The target is a colicin immunity domain-containing protein from Pseudomonas aeruginosa.

Target sequence: MSKAMVDLAKQLVESKIGGSEFASKFFSQWRAERASGQLRGDDKNLGSCLSELFSLADSCVDGERVNQSDLTEVELRAEVKSTLARFKYI

Starting minibinder: MLEELLAELGEPLANVLRRAGRRMGLSDEELEEVVKELIEALKNGLAGSEEEIKEIRENPNDHRAAYQVILRQAETNPEVRAAFEKLRQ

Computed backbone of the complex, before any changes:
Amino acid sequence: MSKAMVDLAKQLVESKIGGSEFASKFFSQWRAERASGQLRGDDKNLGSCLSELFSLADSCVDGERVNQSDLTEVELRAEVKSTLARFKYI
Amino acid sequence: MLEELLAELGEPLANVLRRAGRRMGLSDEELEEVVKELIEALKNGLAGSEEEIKEIRENPNDHRAAYQVILRQAETNPEVRAAFEKLRQ
């Protein structure tokens, strides 16, 4: 079990990284942890949190909205903060 | 009528799942098997949920909206949850 993707999300919330860097690193870390089998060790709370964060990372756009669910960096930061709080990681 | 509605959801749902699965690192071979299983589970779970069916139909290109329906179904439907875990991990 690894909290690395939660830590990455915290860096976004703290404005240490931007939305594009967050998304890129989040997906890379997900693939690495999936390949190594670490994701299978996540408890239900962490797994649910990461699944929601996956959706948020996938919704970040650098340009004009295409879909209703697309998020700006400011909106992404707010939604990630709300998600981390709901799952008790902040 | 419900059967026809659920048949219409197959391709939009498959596209959402393929997009997610590729980002999660699944190969095309893994995706084909997992996506088929998950769609069948979702159709069974969605059969009693007219509101969720409408949400998917009204937002066919909004991948996040459809993904959120999948997450809600996985929380309450063990068949969907089991298939979703194969996708995720």

Every structure and outcome here reflects a computed prediction of the interface, and none is a laboratory measurement.

Should we expect L26E+E30Q+A65Q to bind worse than the starting design, our current lead?

Result: No, predicted binding is about the same, so the lead stays. In a binder loop, E26 lies against target R34 as leucine did and adds a salt bridge to it, while positions 30 and 65 make little contact before or after. Hydrogen bonds lost from binder Y67 and K86 may offset the new charge pair.

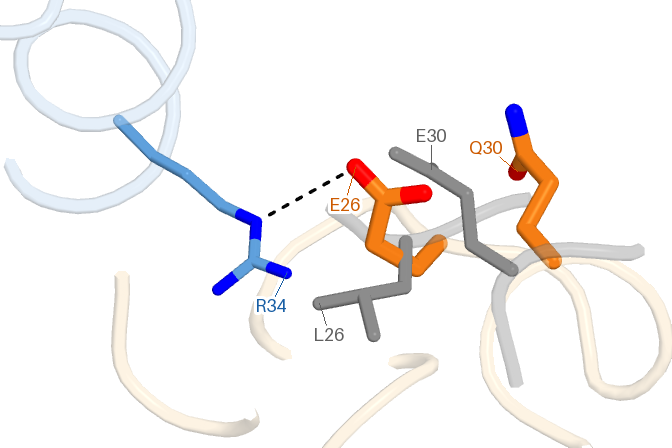
L26E and E30Q beside target R34, with old side chains in gray, new ones in orange and the target's residues in blue. Only one of the repeated predictions is pictured each time, with dashes for its possible hydrogen bonds; the text counts only contacts that most of the models share.

What would you predict R23N+R64N+L71N does to target engagement?

Result: Far weaker engagement is predicted. On helix 1, N23 keeps a hydrogen bond to target D58 but cannot supply arginine's salt bridge. On helix 4, N64 moves its hydrogen bond from the target's S69 backbone to S59, and N71 gives up leucine's packing against target S51 and E52. Losing both charge pairing and nonpolar contact probably hurts, though the effects cannot be separated.

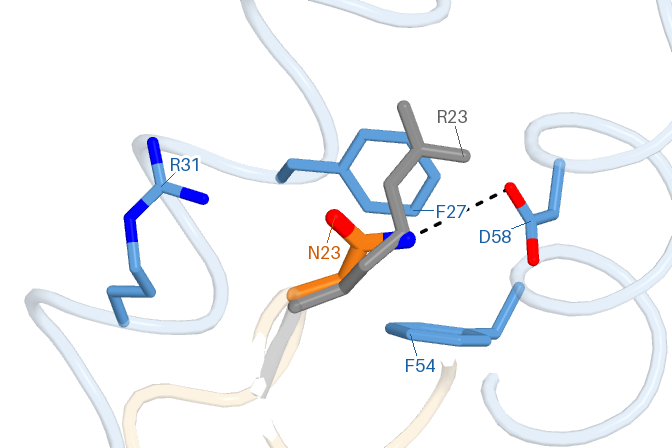
R23N among target F27, R31, F54 and D58.

Could R19Q+M24F+Q68S cost the binder some of its modelled grip?

Result: Yes, the predicted grip loosens greatly, and the binder has no reliable placement. In the current lead, R19 pairs with target D58, M24 rests against target W30 and F54, and binder Q68 hydrogen-bonds to target S55. Removing the charge, swapping flexible methionine for a rigid ring or shortening the polar side chain could each be responsible.

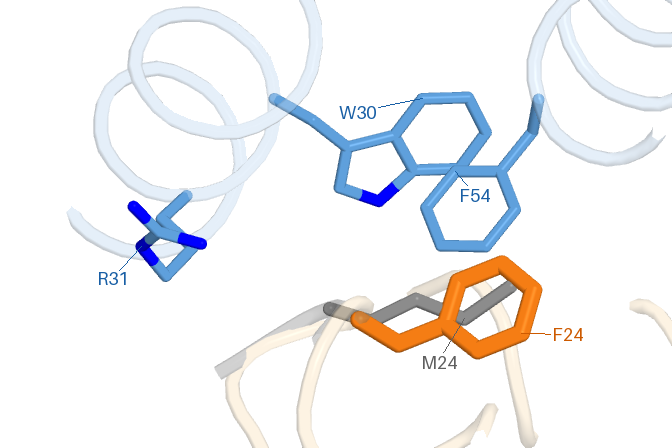
M24F with target W30, R31 and F54.

Is E30A+Q68M+L87Y expected to make the binder less effective?

Result: Yes, far less effective in the prediction, with no trustworthy bound arrangement. Beforehand, binder E30 only grazes target R34, binder Q68 bonds to target S55, and L87 on helix 5 reaches R34 through its backbone. Methionine cannot replace glutamine's hydrogen bonding, but these contacts do not explain so large a drop or single out a mutation.

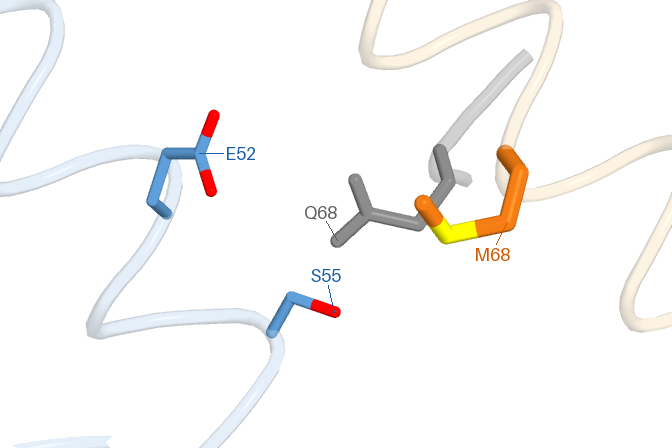
Q68M near target E52 and S55, with the variant laid onto the earlier design's pose.

Suppose I claim that M24Q+F84L+R88I is predicted to bind better than the current lead. Do you agree?

Result: Disagree; it is predicted to bind far worse, and where it sits is uncertain. Q24 puts a polar amide where methionine meets target W30 and F54. On helix 5, L84 removes the ring beside target S51, and I88 cannot make arginine's salt bridge to target D42. Any of these may contribute.

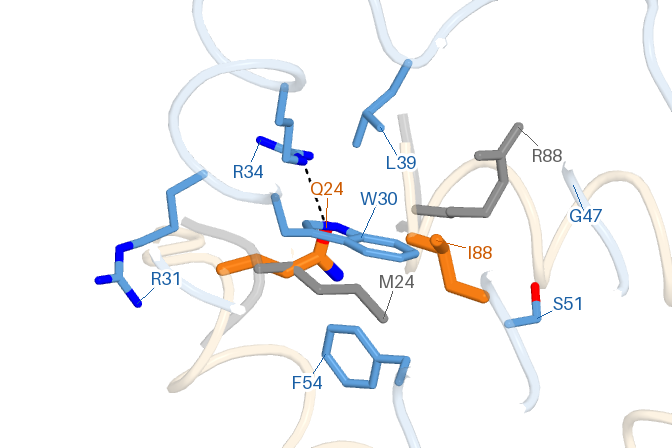
R88I and M24Q with target W30, R31, R34, L39, G47, S51 and F54.

Following H63R+Y67F+K86R, how does predicted binding compare with the current lead's?

Result: It is predicted to be better, and this variant becomes the current lead. Where H63 on helix 4 had no stable partner, R63 forms a salt bridge with target D58 and a hydrogen bond to its backbone. F67 loses tyrosine's bond to the target S51 backbone but still covers target F54 and S55, and binder R86 keeps its backbone bond to target R34. Binder R64 also gains a bond to target S59. The added positive charge at D58 is a plausible cause, although it is not tested alone.

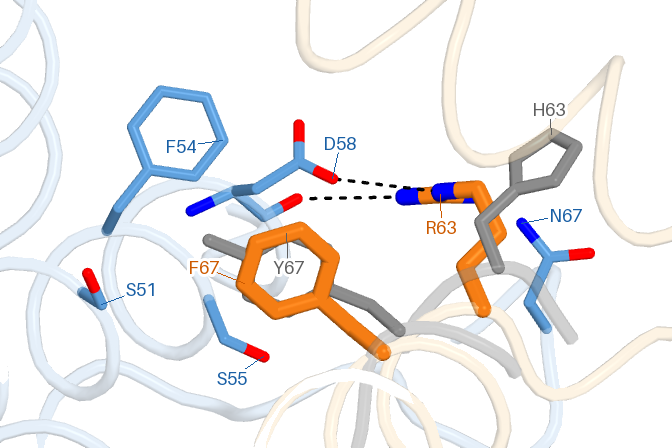
Y67F and H63R with target S51, F54, S55, D58 and N67.

Would you expect R19E+E30D+R86D to bind worse than this new lead?

Result: Yes, it is predicted to bind worse. E19 on helix 1 loses the salt bridge to target D58, and the shorter D30 on helix 2 loses the one that E30 makes with target R34 in the current lead. Binder D86 still bonds to R34, since a backbone contact needs no particular side chain. The lost charge pairs are the likelier explanation.

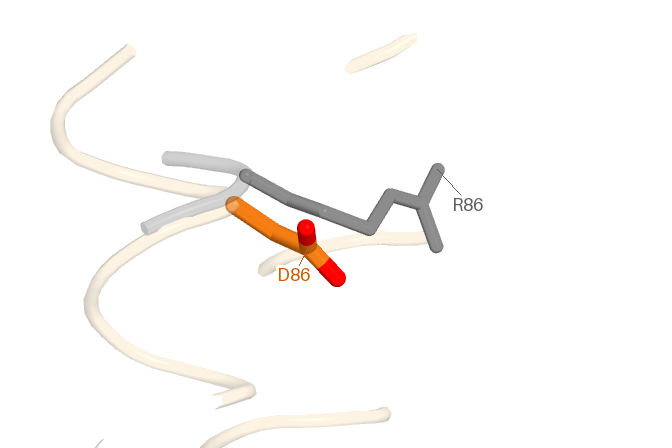
R86D, with no target residue close enough to be drawn.

What consequence do you predict for engagement after R19K+R63E+Q89M?

Result: Computed engagement is far weaker. K19 stays positive yet no longer holds target D58, and E63 brings a negative charge beside that same aspartate. At the binder's tail, M89 preserves contact with target L39 and R40 and adds a backbone bond to R40. Repulsion and lost pairing at D58 probably outweigh that addition.

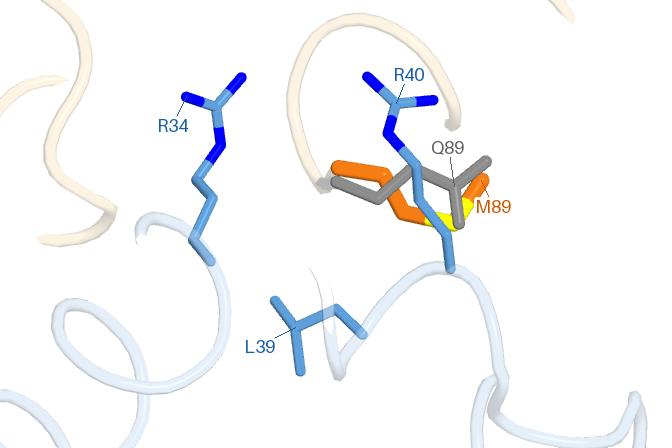
Q89M beside target R34, L39 and R40.

Might L26M+D62G+F67H loosen the predicted grip?

Result: Yes, the modelled grip loosens, and the binder sits differently. H67 leaves the target F54 and S55 surface that phenylalanine covered. In the binder's loops, M26 only brushes target R34, and G62 trades contact with target S69 for a glancing touch on target W30. A smaller, more polar ring may suit the F54 surface poorly, but the shift makes blame hard to assign.

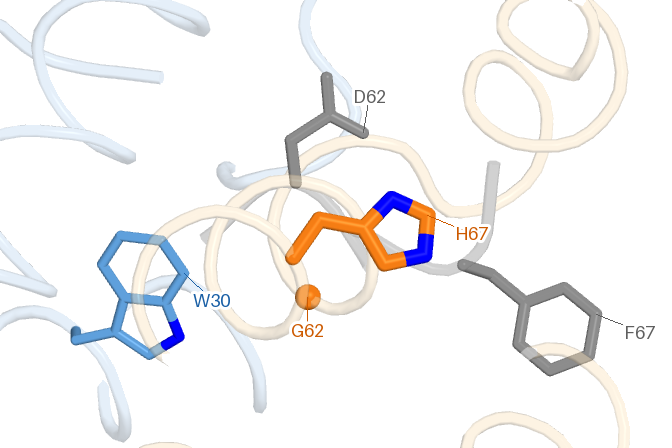
F67H and D62G with target W30, the old binder laid onto the new pose.

Does A20V+L38I+Q68A make for a less effective binder in the prediction?

Result: Yes, it is computed to be less effective. V20 on helix 1 meets target F54 as alanine did, binder position 38 stays off the interface, and A68 loses a faint contact with target S55. Neighbouring binder R19 also stops lying against target D58, so the branched valine may be crowding this region. The contacts offer no firmer explanation.

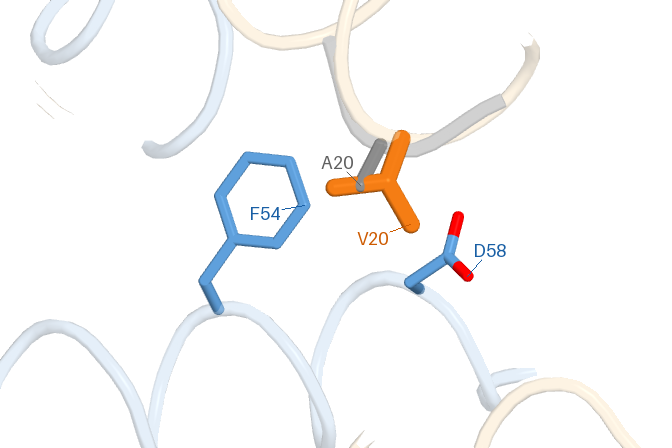
A20V next to target F54 and D58.

Agree or disagree: R23S+R88I+Q89P is predicted to outdo the current lead?

Result: Disagree; predicted binding is far worse, with no dependable placement. In the current lead, R23 lies across target F27 and F54 and pairs with D58, while R88 and Q89 engage target W30, R34, L39, R40 and D42. Serine and isoleucine lack arginine's reach and charge, and proline constrains the backbone, so both patches plausibly suffer at once.

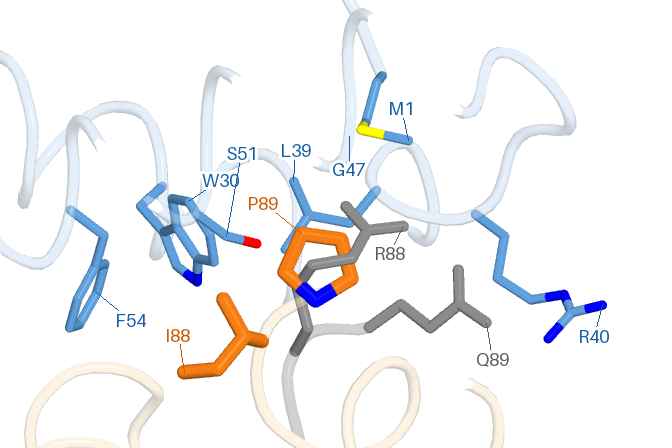
R88I and Q89P with target M1, W30, L39, R40, G47, S51 and F54.

After L26E+D62L+F84L, where does modelled binding stand against the current lead?

Result: It is predicted to be far worse, in a changed orientation. E26 now scarcely reaches target R34, L62 loses contact with target S69, and L84 loses contact with target S51. L26E was tolerated in other company, whereas F84L appears in a large loss again. That casts suspicion on removing the ring at 84, without isolating it.

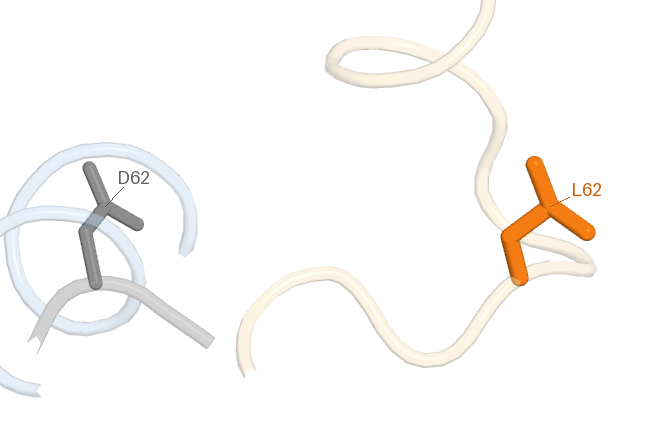
D62L, with the old binder laid onto the new pose and no target residue near enough to be drawn.

Should L26M+N61I+R88A be expected to bind worse than the current lead?

Result: No, it is predicted to bind about as well, and the lead is unchanged. The binder adopts another orientation, in which A88 has none of arginine's contacts and M26 only skims target R34. Loop residue 61, once at the edge of target N67, now nestles as isoleucine among target M1, W30, L39, G47 and L50. This largely nonpolar contact may compensate, so the outcome does not show that R88 is dispensable in the original orientation.

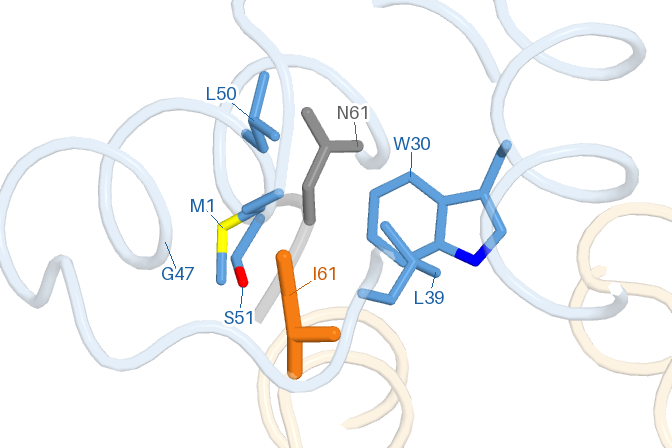
N61I among target M1, W30, L39, G47, L50 and S51, with the old binder laid onto the new pose.

How do you predict engagement responds to R18F+Q68M+F84Y?

Result: Stronger engagement is predicted, and this variant becomes the current lead. Y84 keeps a ring against target S51 and adds a hydrogen bond to it, as its hydroxyl allows. Binder M68 exchanges a faint touch on target S55 for packing against target E52, while position 18 makes no stable contact either way. Both new contacts may help. Q68M also belonged to a much poorer variant, a reminder that a group's outcome need not describe each member.

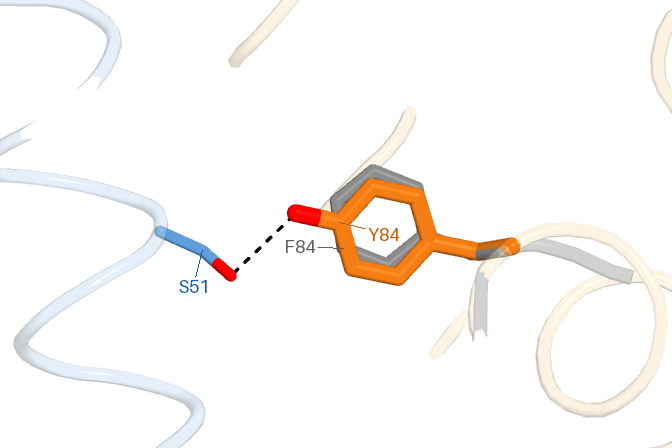
F84Y beside target S51.

Could A20G+D62N+L87F take away some of the computed grip?

Result: No, the predicted grip stays about as before, and the mutations are not kept. G20 loses most of its contact with target F54, N62 still leans on target Q68, and F87 retains the backbone bond to target R34. Binder N61 gains hydrogen bonds to target V66 and N67, which may balance those lost by binder N59 and R64.

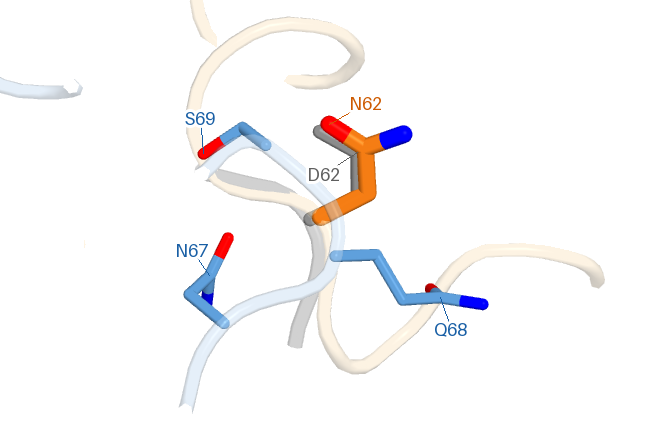
D62N with target N67, Q68 and S69.

Would M24G+F67W+L71K be predicted to leave the binder less effective?

Result: Yes, far less effective by prediction. W67 keeps the packing on target F54 and S55 and adds a hydrogen bond to D58. K71 replaces leucine's packing with a salt bridge to target E52, but also approaches the like charge of target R86. G24 has no side chain to fill the space by target W30 and F54, and binder R23 slips off F54. The new polar bonds apparently cannot repay the lost packing and possible repulsion.

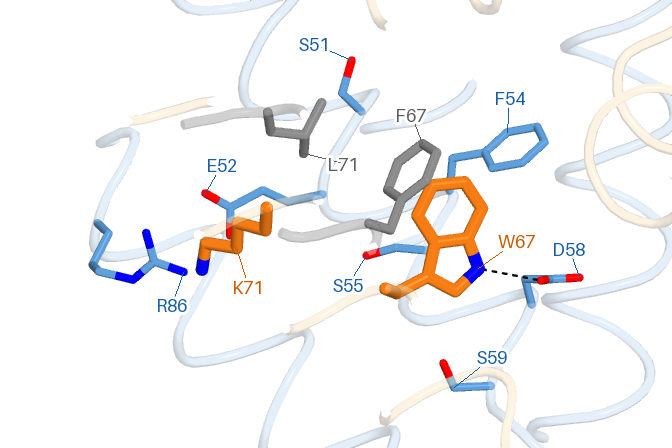
F67W and L71K with target S51, E52, F54, S55, D58, S59 and R86.

The best design overall carries H63R+Y67F+K86R together with R18F+Q68M+F84Y. It is predicted to bind far better than the start, with a confidently modelled interface.

Final sequence: MLEELLAELGEPLANVLFRAGRRMGLSDEELEEVVKELIEALKNGLAGSEEEIKEIRENPNDRRAAFMVILRQAETNPEVRAAYERLRQ

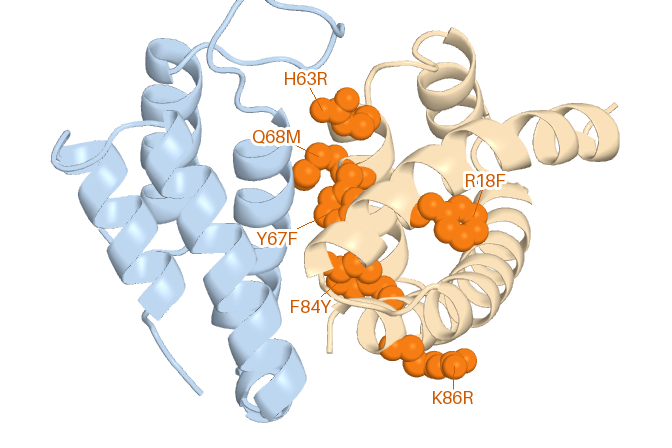
The whole final complex, with the target pale blue, the binder pale orange and the side chains that differ from the start as orange spheres.

So what does this target want from a binder? The predictions favor arginines at binder positions 19, 23 and 63, gathered around target D58. Next to them they favor nonpolar packing: methionine at 24 against target W30 and F54, phenylalanine at 67 over target F54 and S55, leucine at 71 against target S51 and E52, and methionine at 68 against E52. Tyrosine at 84 offers target S51 both a ring and a hydrogen bond. In this orientation, binder R88 spans target W30, L39 and D42, and binder R64 reaches target S59 and S69. Binder positions 86 and 87 hold target R34 through the backbone, a contact that survives side-chain changes.

Because the mutations come in groups, these preferences are inferences. With that caution, the predictions disfavor acidic or shortened side chains facing target D58, replacing the methionine at 24, putting polar residues at 71 and removing the ring at 84. They favor adding polar bonds where the existing packing stays intact.